# Designing a minibinder for arsenate reductase

The target is arsenate reductase (glutathione/glutaredoxin) from Embryophyta.

Target sequence: MARRGVSYVSAAQLVSMARDPRVAIVDVRDEERSYDGHIAGSHHYASDTFTERMPDLAQATGAKETLVFHCALSKVRGPSCAQMFHDYLSEAKEDSGVKNIMVLERGFNGWELSGRPVCRCKDTPCKGVCS

Starting binder sequence: SVPPVTEEDLDEYVERFRREDPEATEEQLEEIRRLGLEIIRLGASDHTLHPMRAYLKAAMFNGMEDGIPKLRRILEEVRAAQ

Structure prediction before any mutation:
């Protein structure tokens, strides 16, 4: 069920959108990110500590217009964290440039299944340069 | 570092899946348990047992359709390393 205030994008749409430096990808997978790889350039804000880290996420993405959240399948953690962050920005009345909060449909698993590139760097944060 | 998944840990995850995931079938629960036991019995290294714990934990959100292929992948890797 789609959460109020967030919308969904496909992996194909995200490839196109990610060319825009005002778009950030937020991966809320927990420990499995370390083993499965990730989308290049994505910010890791694990779901099990997401509530405590929302202020840091807001600061780290202050120059962004669009945030795309995802977990493994975007069934539970991704939509939940996206909604939480949407509400956080609205209620805190912070002057944020973020205009769109979205969820990557089918999550990281769908991204990988569609044959799109997977980064395995150990950098925190990922610098978006993956071989 | 995270301790290895024990047989007792695995049984506890399976009972939680049965209790909390209405879409999990007994066949799926038996399969994920079988996979986990085989991985443990093969004396897998920390590189194998740490991801198994992460995948079992993630399966609480993603269901058996995610957890089973992940454990199969681990088992395939362990067997290939024999």
């Amino acid at each position: 069920m789609a959460r109020r205030g967030v919308s969904y994008v496909s992996a194909a749409q995200l490839v196109s959108m990610a060319r825009d430096p005002r778009v950030a990808i937020v991966d809320v997978r927990d420990e499995e990110r370390s083993y499965d790889g990730h989308i290049a350039g994505s910010h890791h804000y694990a779901s099990d500590t997401f509530t405590e880290r929302m202020p840091d996420l807001a600061q780290a993405t202050g120059a962004k217009e669009t945030l795309v959240f995802h977990c493994a399948l975007s069934k539970v953690r991704g939509p939940s964290c996206a909604q939480m962050f949407h509400d956080y920005l609205s209620e805190a009345k912070e002057d944020s440039g973020v205009k769109n909060i979205m969820v990557l449909e089918r999550g990281f698993n769908g991204w990988e299944l569609s044959g799109r590139p997977v980064c395995r760097c150990k950098d925190t944060p990922c610098k978006g340069v993956c071989s | 570092s995270v301790p290895p998944v024990t047989e007792e840990d695995l049984d506890e995850y399976v009972e939680r899946f049965r209790r909390e995931d209405p879409e999990a079938t007994e066949e799926q629960l038996e399969e994920i348990r079988r996979l986990g036991l085989e991985i443990i019995r093969l004396g897998a290294s920390d590189h194998t047992l740490h991801p198994m714990r992460a995948y079992l934990k993630a399966a609480m959100f993603n269901g058996m359709e995610d957890g089973i292929p992940k454990l199969r992948r681990i088992l395939e890797e362990v067997r290939a390393a024999q």

All structures and binding outcomes here are computed predictions, not measurements.

## H47E and N62D

Q: Suppose the binder takes on H47E and N62D. Would predicted binding get an upgrade?

A: Yes, an upgrade, and this mutant becomes the running best. On binder helix 3, D62 rests against target L73 as N62 does, but adds a salt bridge to target R77 and a backbone hydrogen bond with target K75. These probably outweigh repulsion from nearby target E32 and a lost bridge between binder K57 and target D48. Binder position 47 makes no lasting contact either way, though its contribution cannot be separated.

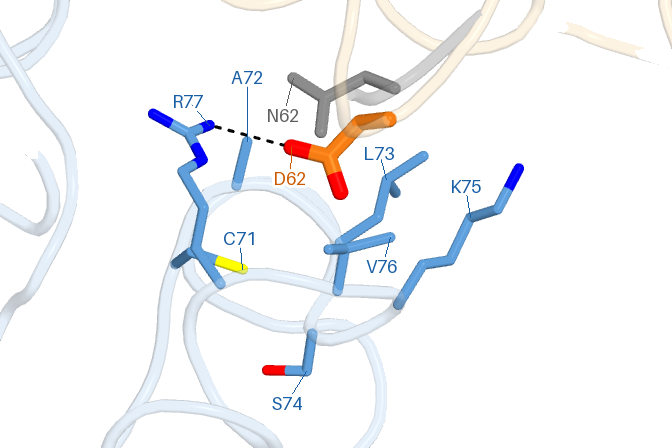
N62D near target L73, K75 and R77, with the old side chain gray, the new one orange and target residues blue. In every panel, a dashed line is a polar contact in that particular model; some don't hold up in repeat predictions, and the text doesn't count them.

## V2L and P51R

Q: Do V2L and P51R raise predicted binding?

A: They do, and both join the running best. In a binder loop, the longer L2 reaches target E31, while R51 on helix 3 keeps proline's contact with target Y35. Binder K57 also regains its bridge to target D48. Extra packing and a positive charge near an acidic surface may both help.

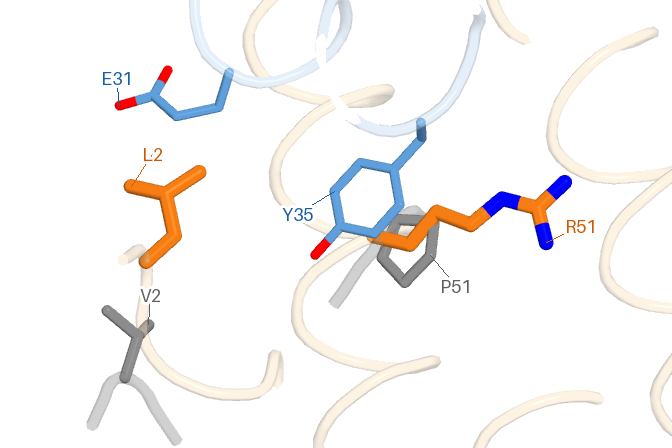
V2L and P51R with target E31 and Y35.

## E47Y and K57E

Q: Are E47Y and K57E expected to increase affinity for the target?

A: No; little change is expected, so the running best stays. Reversing the charge at binder position 57 removes salt bridges to target E31 and D48. Meanwhile, binder Y47 lies against target Y35, which the glutamate only grazes. The gain may offset the loss.

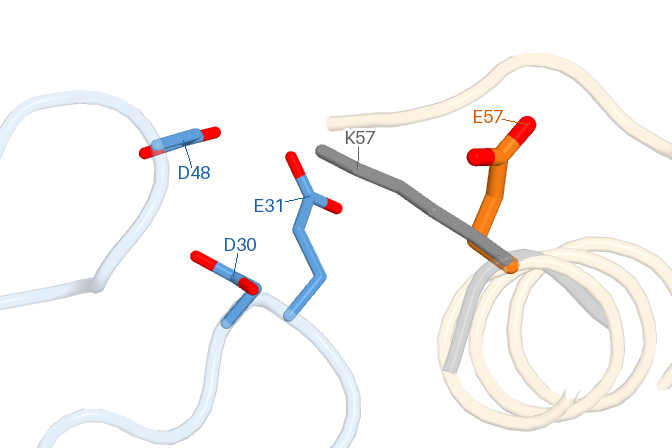
K57E with target D30, E31 and D48.

## Y55N and F61Y

Q: Suppose Y55N and F61Y are swapped in. Is that an upgrade for modelled binding?

A: No, a downgrade, and the mutant is set aside. On binder helix 3, Y55 presses against target E32 and D36 and hydrogen bonds to the latter, whereas the shorter asparagine hardly reaches either. Binder Y61 preserves phenylalanine's packing with target V76 and R77, so Y55N is the likelier cause.

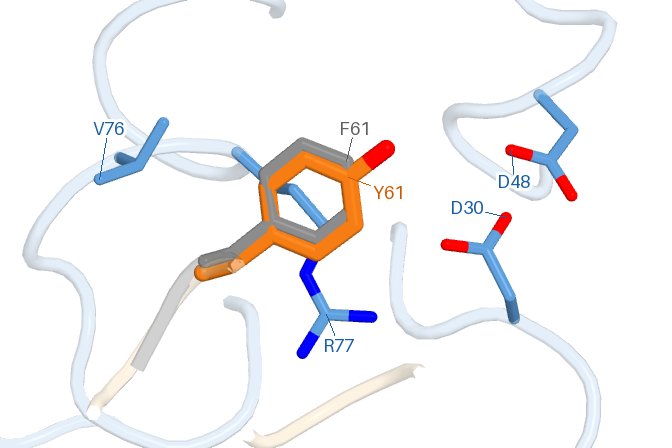
F61Y with target V76 and R77.

## A58G and F61N

Q: Say whether A58G and F61N raise predicted binding.

A: They don't; they lower it, and neither is kept. Without alanine's methyl group, binder position 58 on helix 3 only brushes target E32. Binder N61 still meets target R77 but loses V76. Both mutations remove nonpolar surface, which plausibly loosens the fit.

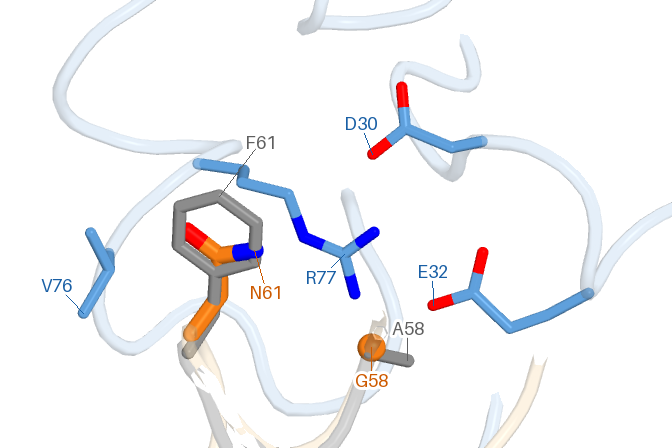
A58G and F61N with target E32, V76 and R77.

## H50R and F61Y

Q: Should H50R and F61Y be expected to increase affinity?

A: Yes, an increase is expected, and this mutant becomes the running best. The contacts do not explain why: binder position 50 still skims target Y35, and either ring at 61 sits against target V76 and R77. Since F61Y appears here too, Y55N looks more firmly responsible for its pair's earlier decline.

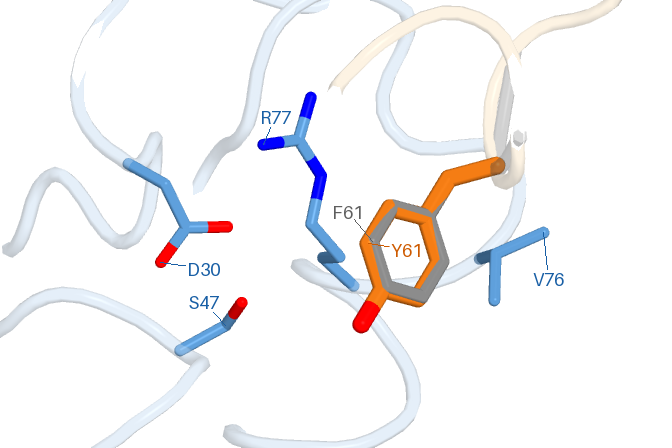
F61Y with target D30, S47, V76 and R77.

## K57R and D62W

Q: Imagine swapping in K57R and D62W. Would that upgrade predicted binding?

A: No, it is a large downgrade, and both are dropped. The binder can no longer be placed reliably on the target, so its new contacts are unknown. K57R conserves charge, making D62W the stronger suspect: a bulky, neutral ring cannot replace aspartate's salt bridge to target R77.

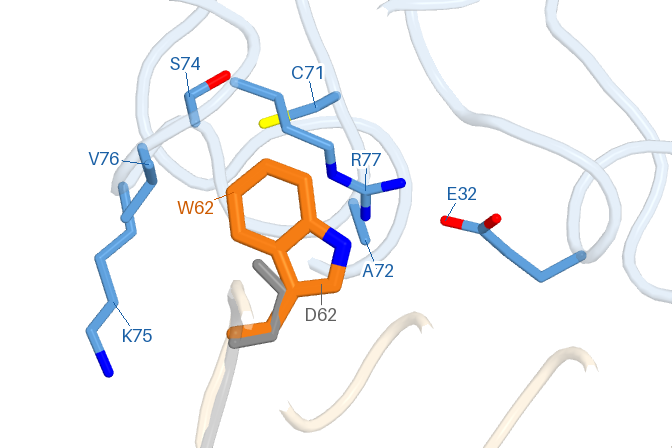
D62W laid onto the earlier design's pose, near target E32, K75 and R77.

## A58Y and R73Y

Q: Do A58Y and R73Y raise computed binding?

A: They don't; they lower it sharply, so the running best stands. Binder Y58 reaches target D30, E32 and R77 and hydrogen bonds to E31, but binder A54 loses its packing against target E31 and E32. The large ring may wedge the helix away despite making new contacts. On binder helix 4, position 73 has no stable contact in either the running best or the mutant.

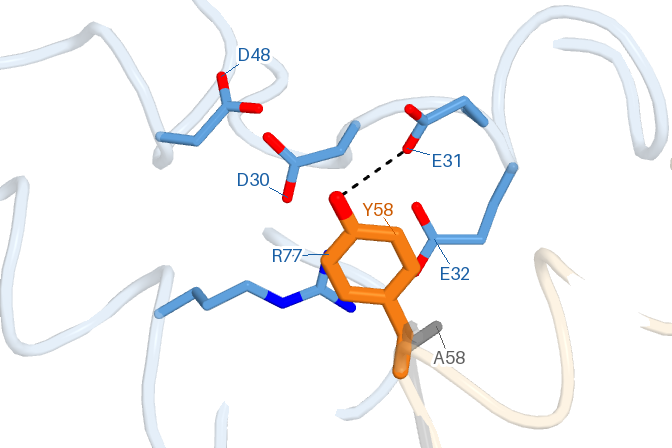
A58Y among target D30, E31, E32 and R77.

## L2G and Y61D

Q: Is affinity expected to increase with L2G and Y61D?

A: No; a decrease is expected, and neither carries forward. Glycine at binder position 2 gives up the contact with target E31. Binder D61 still touches target V76 and R77 and even forms a salt bridge with the arginine. That bridge apparently cannot make up for losing the leucine and the aromatic ring together.

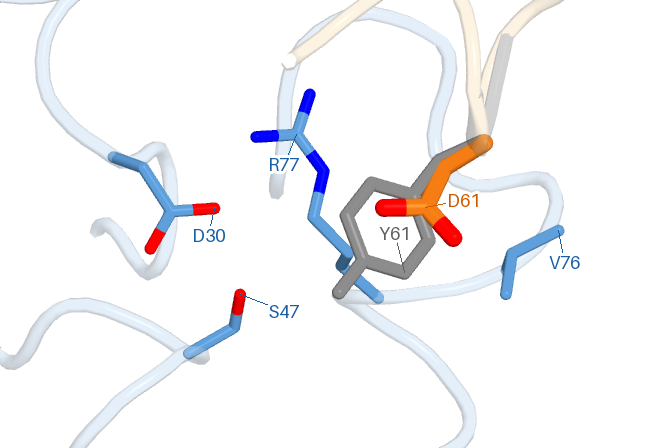
Y61D with target D30, V76 and R77.

## R50I and R51I

Q: Suppose someone swaps in R50I and R51I. Is that an upgrade for predicted binding?

A: No, a downgrade, so both arginines stay. The isoleucines meet target Y35 much as before, lightly from binder position 50 and more fully from 51. However, binder E47 loses a hydrogen bond that it makes to target Y35 in the running best, and binder A54 leaves target E32. Removing positive charge near an acidic target helix may also matter.

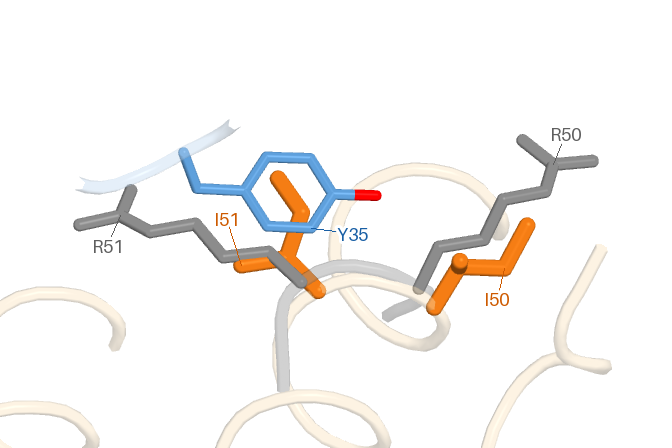
R50I and R51I beside target Y35.

## L2H and K57E

Q: Say whether L2H and K57E raise modelled binding.

A: They don't; they lower it, and the running best holds. Binder H2 keeps leucine's contact with target E31, but binder E57 forfeits the bridges to target E31 and D48. The charge reversal probably costs something, this time with no Y47 on the binder to compensate, although the histidine may contribute.

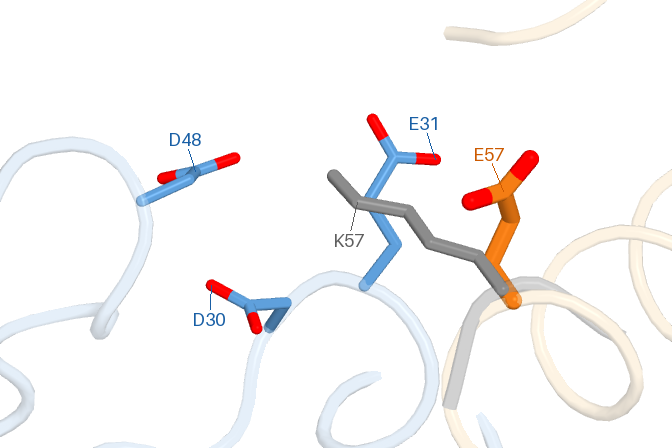
K57E near target E31 and D48.

## R51L and D62W

Q: Are R51L and D62W expected to increase the binder's affinity?

A: No; a steep decrease is expected, and neither is retained. The modelled complex is too uncertain to read contacts from. Both mutants carrying D62W behave this way, suggesting that tryptophan fits poorly beside target L73, K75 and R77, though it is never tested alone.

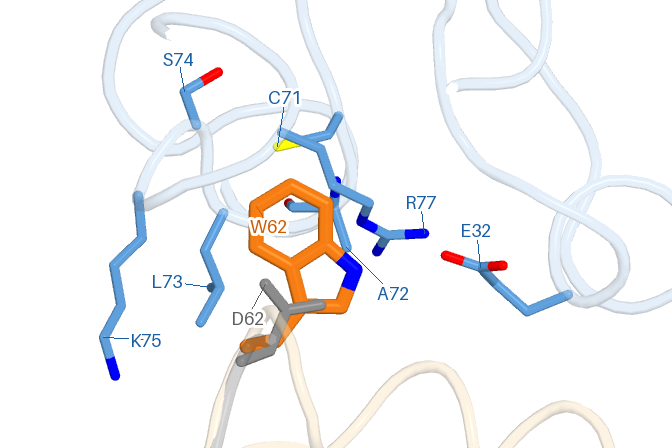
D62W superimposed on the earlier design's pose, with target L73, K75 and R77.

## D62L and D66W

Q: Picture the binder with D62L and D66W. Would predicted binding get an upgrade?

A: No, a severe downgrade, so both aspartates remain. Binder L62 nestles against target A72 and L73 but lacks the bridge to R77 and the backbone hydrogen bond with K75. On binder helix 4, W66 trades a hydrogen bond to target N109 for packing against target E32. Hydrophobic contact seems a poor substitute for these polar links.

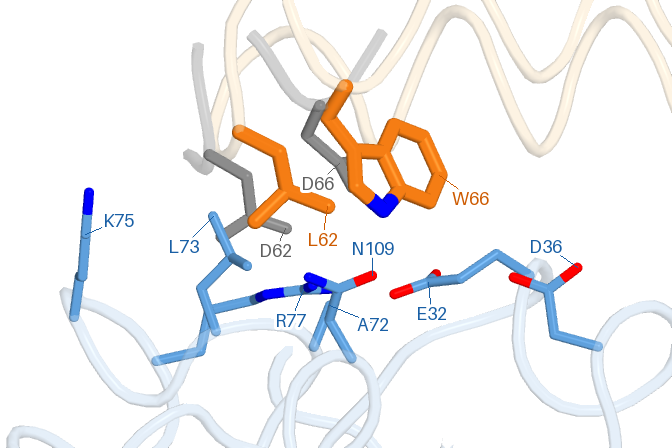
D62L and D66W with target E32, A72, L73, R77 and N109.

## G63E and K70Y

Q: Do G63E and K70Y raise predicted binding?

A: They don't; it falls a long way, and the mutant is discarded. In a binder loop, E63 gains a salt bridge to target K75. On helix 4, Y70 exchanges lysine's bridge to target D36 for a hydrogen bond to target N109. Binder Y61 also slips off target V76. The cost could come from losing the lysine's charge, the glycine's backbone freedom, or both.

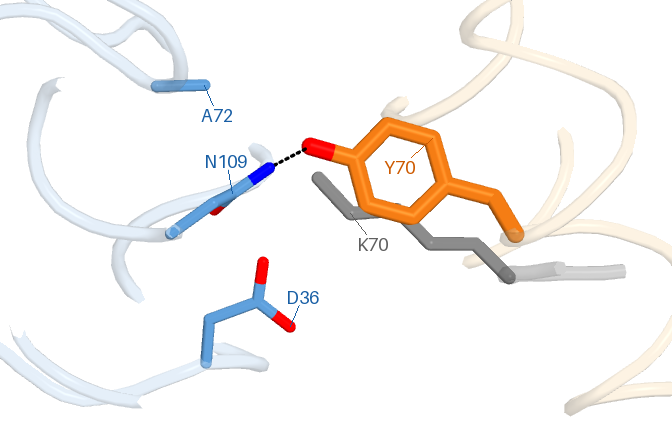
K70Y with target D36, A72 and N109.

## Y61D and K70Q

Q: Is an increase in affinity expected from Y61D and K70Q?

A: No; a large decrease is expected, leaving the running best unchanged. Binder D61 loses target V76 and sits near target D30, another negative charge. Neutral Q70 on the binder scarcely reaches target D36. A second heavy decline without lysine at 70 suggests that its salt bridge matters, though Y61D may share the cost.

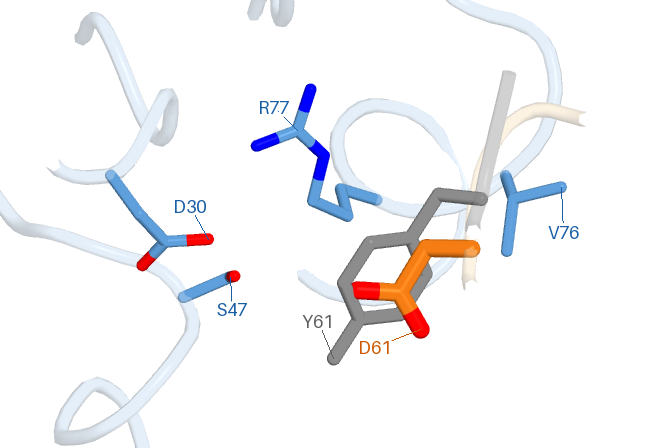
Y61D beside target D30, S47, V76 and R77.

## P22S and A58N

Q: Suppose P22S and A58N go in. Is that an upgrade for computed binding?

A: No, a downgrade, and neither is adopted. Binder loop position 22 has no lasting target contact either way. Binder N58 adds hydrogen bonds to target E32 and R77, yet binder A54 loses its packing with target E32. As with tyrosine, a side chain larger than alanine may disturb how the helix sits.

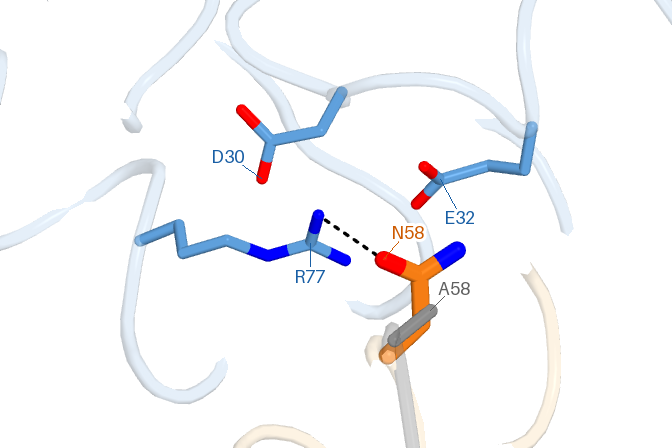
A58N with target D30, E32 and R77.

## K57E and Y61D

Q: Say whether K57E and Y61D raise predicted binding.

A: They don't; they lower it greatly, and both are left out. Binder E57 loses the bridges to target E31 and D48, while binder D61 keeps its packing and bridges to target R77. Adding acids near the target's D30, E31 and D48 plausibly costs more than that bridge returns.

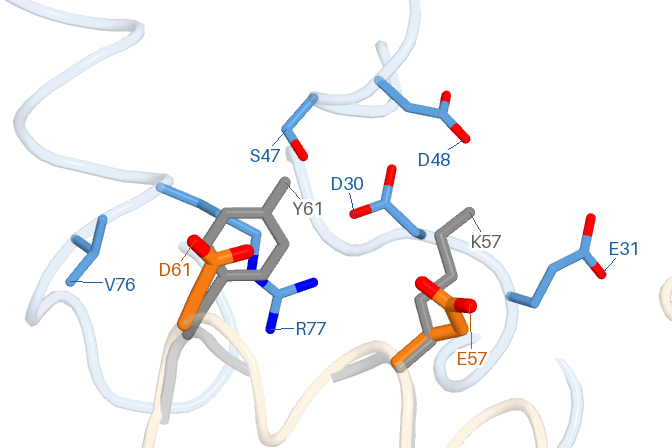
K57E and Y61D with target D30, E31, D48 and R77.

## What this target wants from a binder

The best design overall carries V2L, H47E, H50R, P51R, F61Y and N62D, and is predicted to bind far better than the start.

Final binder sequence: SLPPVTEEDLDEYVERFRREDPEATEEQLEEIRRLGLEIIRLGASDETLRRMRAYLKAAMYDGMEDGIPKLRRILEEVRAAQ

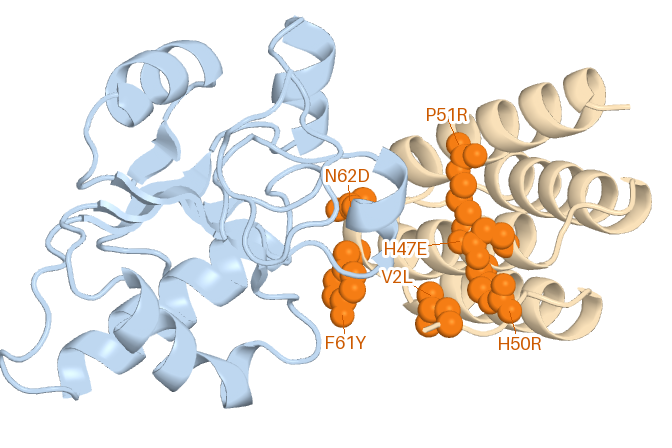
The whole final complex, with the target pale blue, the binder pale orange and side chains that differ from the start as orange spheres.

Because the mutations come in pairs, the preferences at single positions are inferences. The predictions favor an interface carried by binder helix 3 and supported by helix 4, with charges matched locally. Binder D62 pairs with target R77, binder K57 with target E31 and D48, and binder K70 with target D36. Binder E65 bridges to target K75, and binder D66 hydrogen bonds to target N109.

For packing, they favor a binder with tyrosine at 55 against target E32 and D36, an aromatic ring at 61 against target V76 and R77, and leucine at 2 beside target E31. Small alanines at binder positions 54 and 58 lie close to the target helix, while arginines at 50 and 51 fare better than isoleucines near target Y35.

They disfavor large hydrophobic residues at binder position 62, shrinking or enlarging the alanine at 58, replacing the rings at 55 and 61 with short polar groups, and removing the positive charge at 70. An acid at 57 at best breaks even, and only alongside a new contact elsewhere.